The target is a DUF503 domain-containing protein from Thermodesulfobium, or possibly one domain of it. The site centres on a strand running from arginine through leucine, isoleucine, serine, tyrosine and asparagine to another isoleucine, with glutamates on another strand and helical residues nearby.

The target sequence: MIRTCLIEFELYFPYIVSIKEHRKIMQAIISNIKKQNISVLEILNKNIRSSTLYLSAVKENEVDIHRLYDYYINFFLDRPDIRLISYNIEIY

The starting binder, a nanobody: QVQLQESGGGLVQAGGSLRLSCAASGSTVGINIATWYRQAPGKQREWVATMYANGDTIYASSVEGRFTLSRDNAKNTVYLQMNSLKPEDTAVYYCNLILGVTRYWGQGTQVTVSS

Structure prediction before any mutation:
């Protein structure tokens, strides 16, 4: 069954000292997400050390949605430059 | 269904301490990430502290050195020990737990610090 999702990641950047550093990190990540045919939007917070990242995709089934979710959860958990504070998914 | 119960809030004088608890019921999986947020009246919700499954913790600069996260896995409960409380710590504190891959929110508990 064709499924869509909205994934939310709340991100913290413990080591940056400028918005330029924040943008450098996230531009690379966002570019790579876009190459995977995934819609992505970053919402910047007043605090330059935090942001919320939204991903959305269409997949052939719910299993592929969960695989995508697990991949990016681990991607953010494994990075030394970003701390994953919270995450959520809605599947439609 | 999983539900989170927060407790431990209340009224305390400046310099005092409180311990907030966040207990998850109905879960067969452990806590992957535990996060506390707070929201003062008229302000946006702010991140306070996060604890990971491996025990690592990170704190907002405004609370570092005064607040400590801990957990009791047998009770599926996370604690926020708040020491040296200041009037600016006054807020509703919200627990956010990731159990497996699912996010759950507590109802919020009021902390009021009087000078």
């Amino acid at each position: 069954m064709i499924r869509t999702c909205l994934i939310e990641f709340e991100l913290y950047f413990p080591y940056i000292v400028s918005i330029k550093e924040h943008r450098k990190i996230m531009q690379a990540i966002i570019s790579n997400i876009k190459k995977q045919n995934i819609s992505v939007l970053e919402i910047l917070n007043k605090n330059i050390r935090s942001s919320t990242l939204y991903l959305s995709a269409v997949k052939e089934n719910e299993v592929d949605i969960h695989r995508l979710y697990d991949y990016y959860i681990n991607f953010f958990l494994d990075r030394p430059d970003i701390r994953l504070i919270s995450y959520n998914i809605e599947i439609y | 269904q999983v539900q989170l119960q927060e407790s431990g809030g209340g009224l305390v004088q400046a310099g005092g301490s409180l311990r907030l608890s966040c207990a998850a019921s109905g879960s067969t999986v452990g806590i992957n990430i535990a996060t506390w947020y707070r929201q003062a009246p008229g302000k946006q919700r702010e991140w306070v502290a996060t604890m990971y499954a491996n025990g690592d913790t990170i704190y907002a600069s405004s609370v570092e050195g005064r607040f400590t996260l801990s957990r009791d896995n047998a009770k599926n409960t996370v604690y926020l020990q708040m020491n040296s409380l200041k009037p600016e710590d006054t807020a509703v504190y919200y627990c956010n737990l990731i159990l497996g891959v699912t996010r759950y929110w507590g109802q919020g508990t009021q902390v009021t610090v009087s000078s």

Numbering is sequential along each chain rather than following an antibody scheme. All structures and binding outcomes here are computed predictions, and none has been measured.

What happens with arginine in place of Val101 and tyrosine in place of Thr102, both in the binder's CDR3? Computed binding goes up, and this candidate becomes the running best. Valine only grazed the target's Tyr69 and Tyr87, and threonine had no lasting contact. Arg101 lies against the target's His66 and Tyr69, hydrogen bonds to both and forms a salt bridge with Asp70, while Tyr102 rests on Ile89. The longer side chains plausibly reach unused surface, though the credit cannot be divided between them.

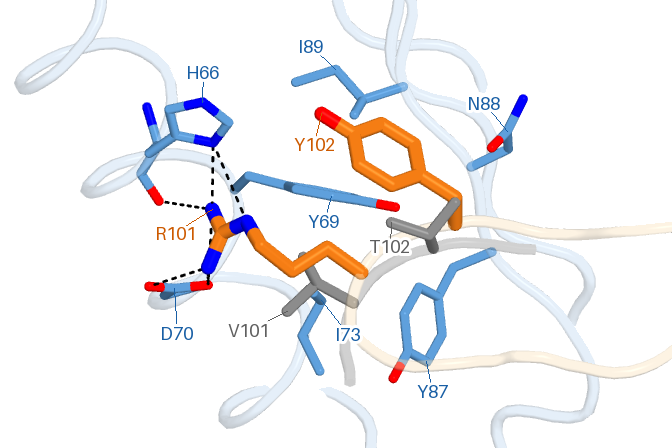
Arginine in place of Val101 and tyrosine in place of Thr102 near the target's His66, Tyr69, Asp70 and Ile89, with old side chains gray, new ones orange and target residues blue. In every panel, a dashed line is a polar contact in that particular model; the description keeps to bonds found in a majority of the models.

How does phenylalanine fare in place of Ile33, in CDR1? It ranks far lower than the running best. Isoleucine sits against the target's Ile85 and Tyr87, whereas the phenylalanine candidate has no reliable predicted pose. A rigid ring may be too bulky here.

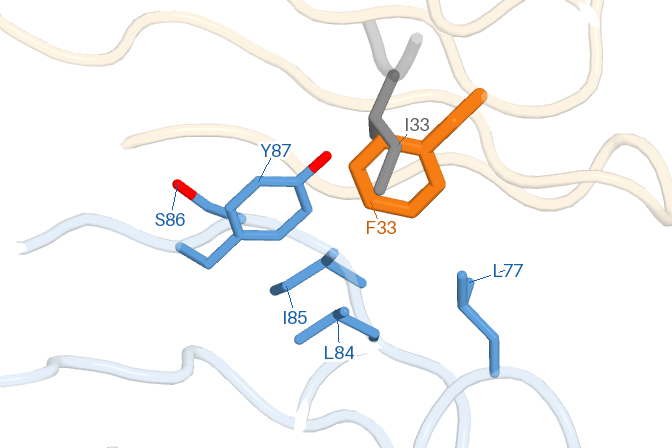
Phenylalanine in place of Ile33, near the target's Ile85 and Tyr87.

What about glycine in place of Arg101? Computed binding goes down sharply, and the complex cannot be modelled with confidence. Glycine has no side chain to offer the target's His66, Tyr69 or Asp70, and it may also loosen the loop.

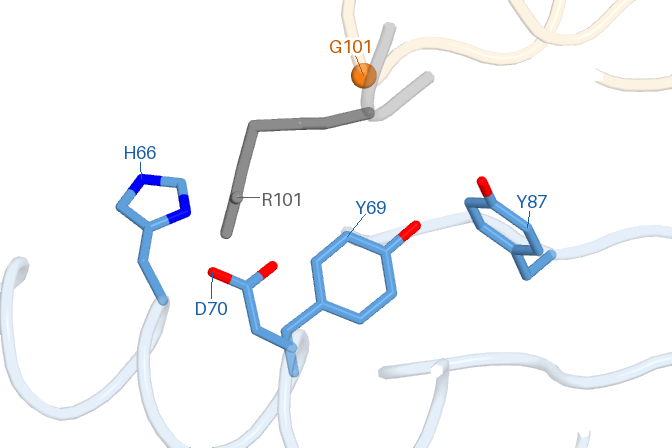
Glycine in place of Arg101, laid onto the earlier pose, near the target's His66, Tyr69 and Asp70.

What does methionine do in place of Ile33? It is expected to hurt. Methionine keeps contact with the target's Ile85 and Tyr87 and adds Leu84, but the binder's Ile98 loses touch with the target's Ser86. Isoleucine's compact, branched shape may suit this spot better than a longer chain.

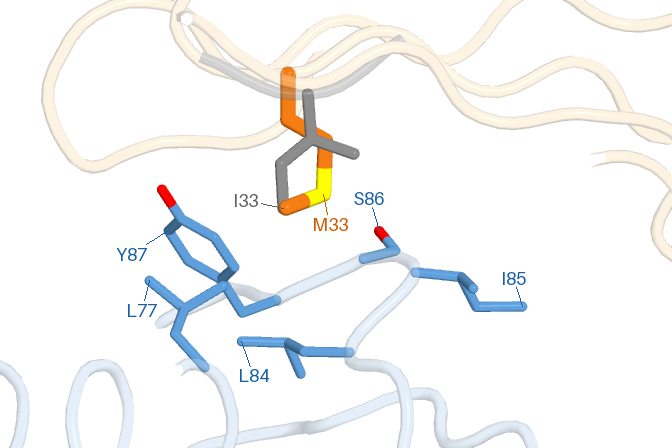
Methionine in place of Ile33, near the target's Leu84, Ile85 and Tyr87.

Where do we land with glutamine in place of Thr35, in CDR1, and asparagine in place of Arg103, in CDR3? The pair is predicted to be strongly deleterious, with no trustworthy pose. Threonine was hydrogen bonded to the backbone of the target's Ile85. Arginine had a salt bridge to the target's Glu8, and packing and a backbone hydrogen bond with Asn88. Either mutation could be responsible.

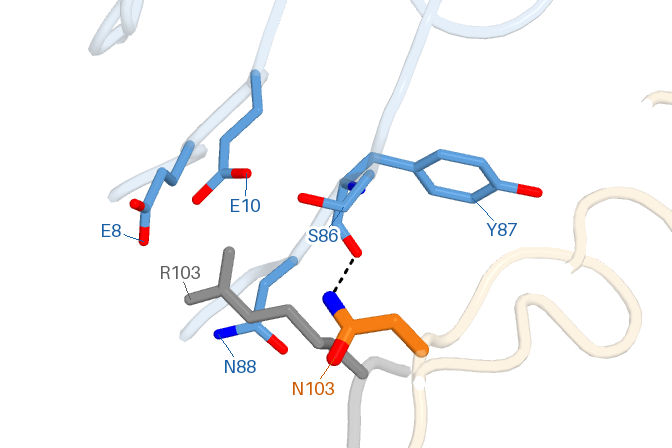
Asparagine in place of Arg103, near the target's Glu8 and Asn88.

And leucine in place of Arg101? This is predicted to be neutral, so arginine stays. Leucine gives up the target's His66 and Asp70 but keeps the packing and backbone hydrogen bond with Tyr69, while the binder's Tyr52 gains contact with the target's Leu77. Taken with glycine, this suggests that a substantial side chain against Tyr69 matters more than charge.

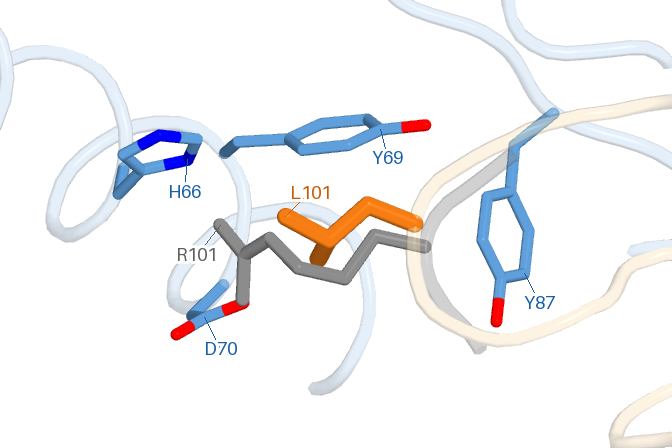
Leucine in place of Arg101, near the target's His66, Tyr69 and Asp70.

What comes of isoleucine in place of Thr35? It ranks much lower. Isoleucine presses against the target's Ile85 and Ser86 but has no hydroxyl to bond with the Ile85 backbone, and the binder's Asn96 loses its hydrogen bond to Ser86. New hydrogen bonds from the binder's Tyr37 and Arg103 apparently do not compensate.

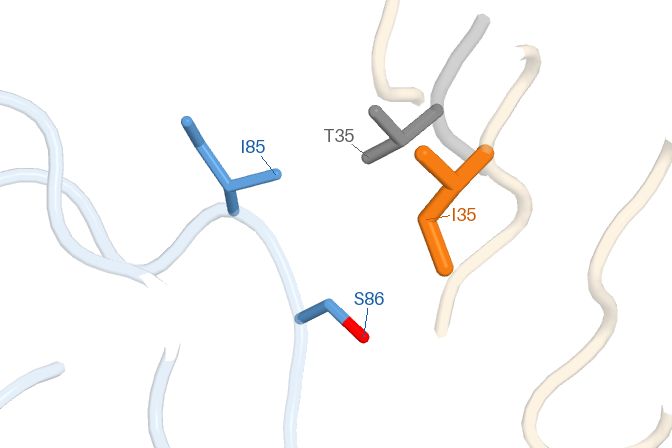
Isoleucine in place of Thr35, near the target's Ile85 and Ser86.

How about valine in place of Asn96, in CDR3? It is expected to help, and joins the running best. Asparagine hydrogen bonded to the target's Ser86, which valine scarcely reaches. The binder's Arg103 now bonds to that serine, and its Tyr52 meets the target's Leu77. The gain may therefore be indirect, arising from how the neighbours settle.

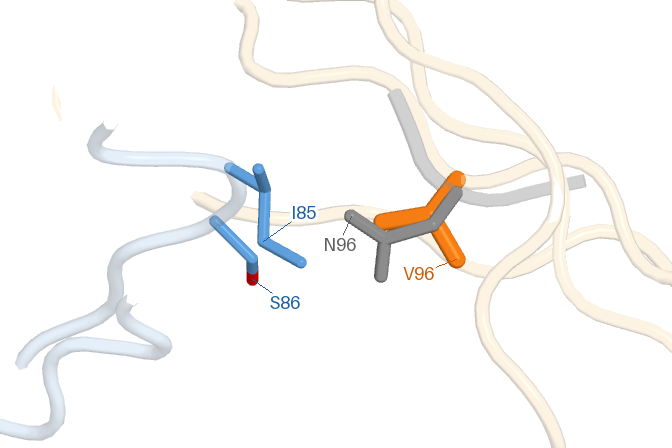
Valine in place of Asn96, near the target's Ile85 and Ser86.

What is the effect of phenylalanine in place of Tyr102? Computed binding goes down. Both rings rest on the target's Ile89 and differ only by a hydroxyl, so the contacts leave the loss unexplained.

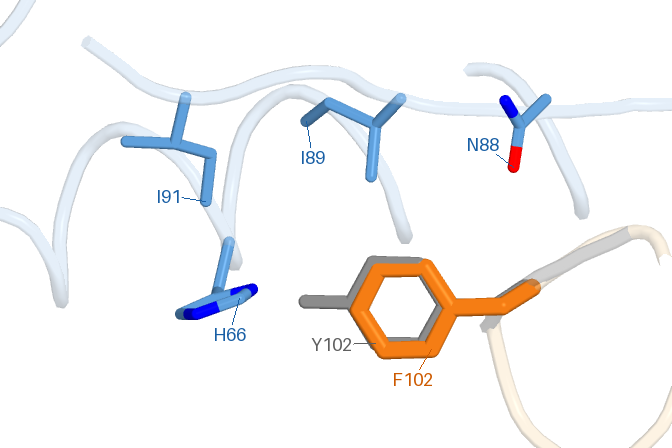
Phenylalanine in place of Tyr102, near the target's Asn88 and Ile89.

Where does leucine in place of Tyr52, in CDR2, leave us? It ranks about level, and tyrosine is kept. Tyrosine lies against the target's Leu77 and Leu84 and hydrogen bonds to the Leu84 backbone, whereas leucine touches Arg83 instead. Gains elsewhere may offset the loss, including a backbone hydrogen bond between the binder's Gly100 and the target's Tyr87.

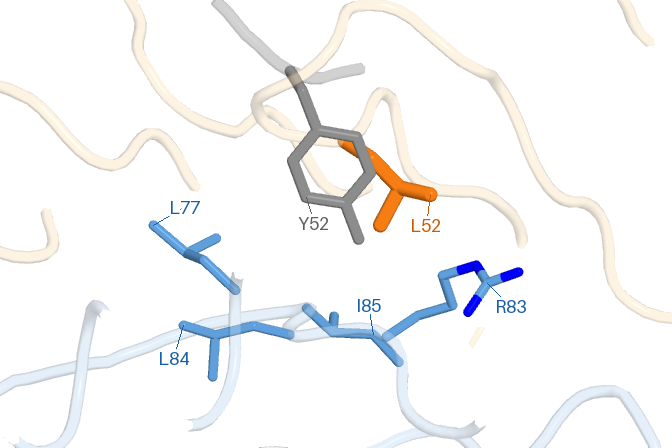
Leucine in place of Tyr52, near the target's Leu77, Arg83 and Leu84.

What follows from phenylalanine in place of Arg103? It is expected to hurt badly, and no dependable pose emerges. An uncharged ring can reproduce neither the salt bridge to the target's Glu8 nor the side-chain hydrogen bond to Ser86, which may account for the drop.

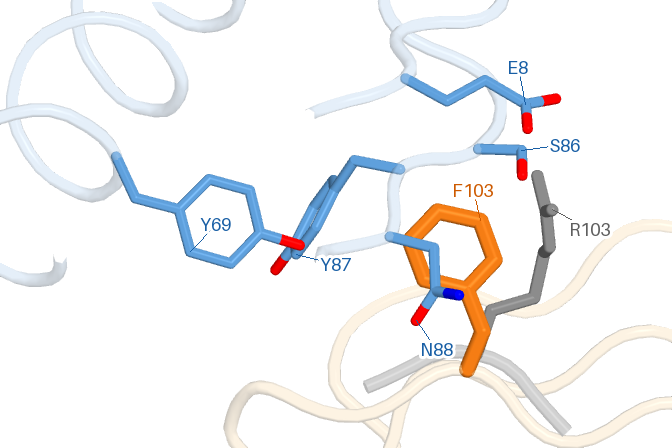
Phenylalanine in place of Arg103, laid onto the earlier pose, near the target's Glu8, Ser86 and Asn88.

Suppose we put glycine in place of Ile58, in CDR2, and asparagine in place of Arg103? The candidate ranks far lower. Glycine hardly meets the target's Arg83, against which isoleucine rested. Asparagine preserves the contacts with the target's Ser86 and Asn88 but loses the Glu8 salt bridge. That fits a need for positive charge, although the glycine could share the blame.

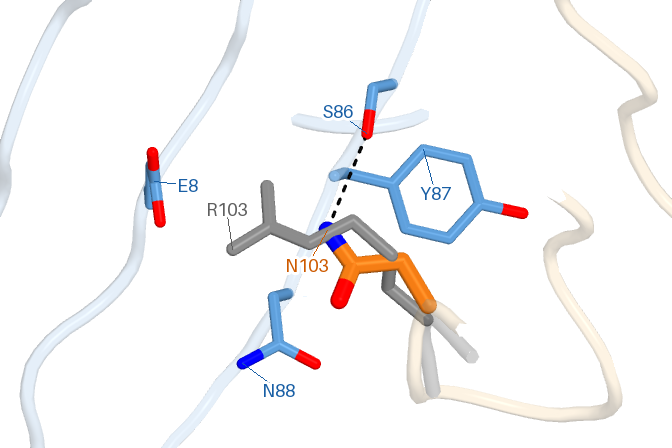
Asparagine in place of Arg103, near the target's Glu8, Ser86 and Asn88.

What of valine in place of Ile98, in CDR3? It is predicted to be beneficial and is carried into the running best. Valine touches the target's Ser86 and Tyr87 just as isoleucine did, and the binder's Ile33 gains contact with the target's Ile85. Removing a methyl group may let the loops sit more snugly on the strand.

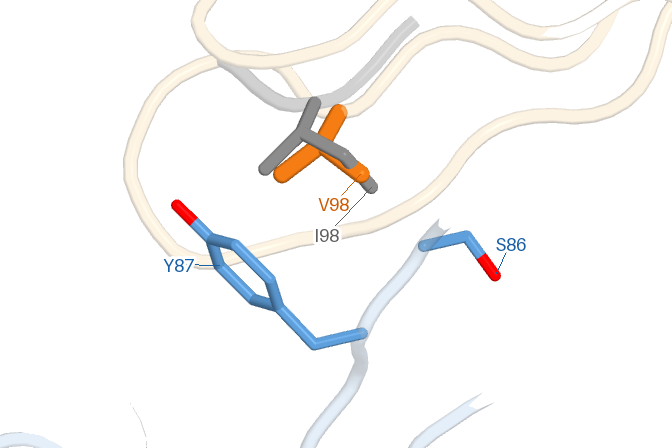
Valine in place of Ile98, near the target's Ser86 and Tyr87.

How does aspartate in place of Ile58 compare? Computed binding is essentially unchanged, so isoleucine remains. Aspartate still lies against the target's Arg83 and adds a salt bridge to it. The cost of drawing charged groups out of water may cancel that attraction.

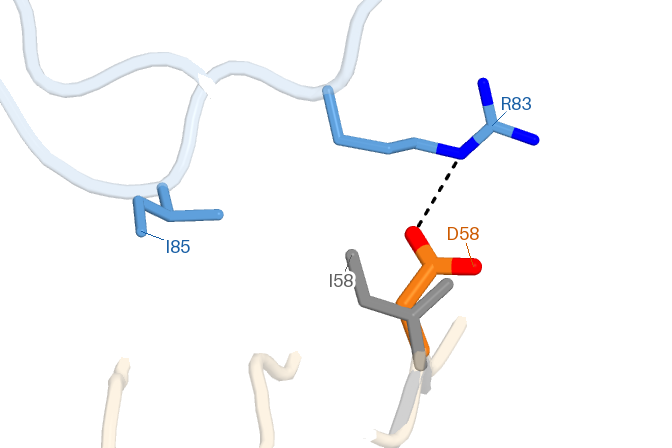
Aspartate in place of Ile58, near the target's Arg83 and Ile85.

With Val96 and Val98 now present, what does phenylalanine do in place of Ile33? It again ranks much lower. The ring keeps the target's Leu84 and Tyr87 but trades Ile85 for Leu77, which the binder's Tyr52 no longer touches. The ring seems to crowd its neighbour, consistent with limited room here.

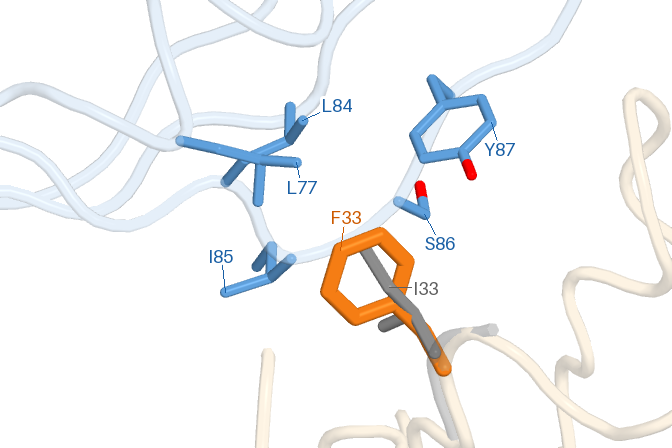
Phenylalanine in place of Ile33, near the target's Leu77, Leu84, Ile85 and Tyr87.

What happens with leucine in place of Thr35? Computed binding goes down steeply. Leucine touches the target's Ser86 but forfeits the hydrogen bond to the Ile85 backbone, and the binder's Ile33, Thr50 and Arg101 also lose contacts, although its Tyr37 engages the target's Glu10. As with isoleucine, a larger nonpolar group probably leaves the backbone unsatisfied and disturbs the fit.

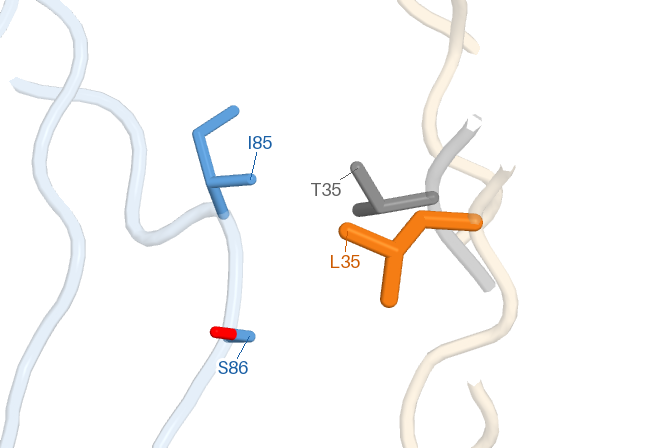
Leucine in place of Thr35, near the target's Ile85 and Ser86.

And tyrosine in place of Arg103? It is predicted to be highly deleterious, and the pose is too uncertain to interpret. Arginine pairs with the target's Glu8 and lies along Ser86 and Asn88. Tyrosine offers a hydroxyl but, like every replacement tried here, lacks the positive charge.

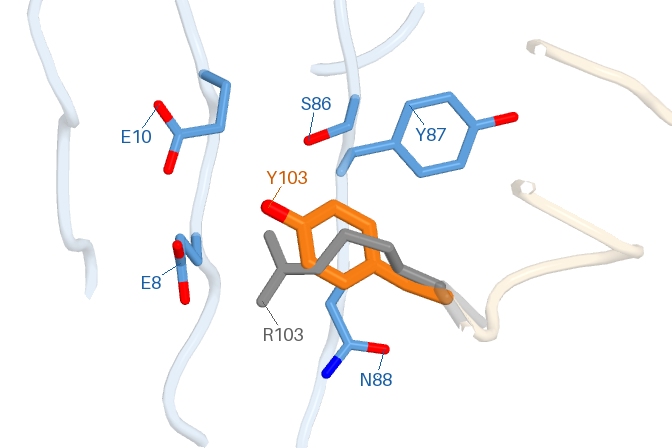
Tyrosine in place of Arg103, laid onto the earlier pose, near the target's Glu8, Ser86 and Asn88.

The best design overall carries Val96, Val98, Arg101 and Tyr102. It ranks far higher than the start, and its interface is predicted with confidence.

Its sequence: QVQLQESGGGLVQAGGSLRLSCAASGSTVGINIATWYRQAPGKQREWVATMYANGDTIYASSVEGRFTLSRDNAKNTVYLQMNSLKPEDTAVYYCVLVLGRYRYWGQGTQVTVSS

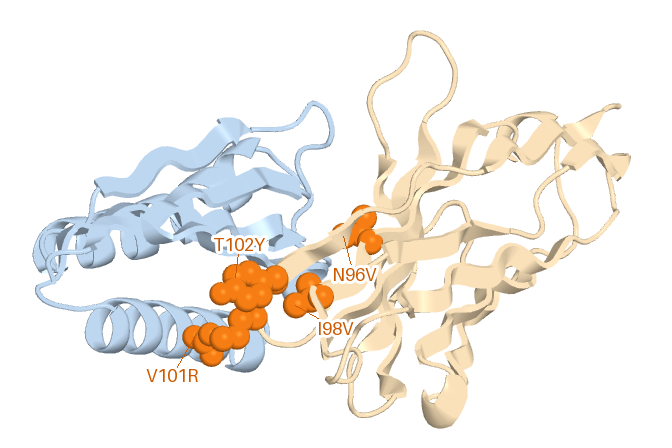
The final complex, with the target pale blue, the binder pale orange and side chains that differ from the start as orange spheres.

So what does this target want from a binder? The predictions favor a close fit along its strand from Arg83 to Ile89. On the binder, that means a small hydroxyl-bearing threonine at 35 for the target's Ile85 backbone, and a long, positive arginine at 103 for the target's Glu8. They favor compact, branched nonpolar residues in between, with isoleucine at 33 and valine at 96 and 98.

Position 101 does well with arginine or leucine against the target's Tyr69, and 102 with tyrosine on the target's Ile89. CDR2 appears more tolerant, accepting leucine at 52 or aspartate at 58 without predicted gain. The choices to avoid are phenylalanine or methionine at 33, larger nonpolar residues at 35, glycine at 101, phenylalanine at 102 and uncharged residues, particularly rings, at 103.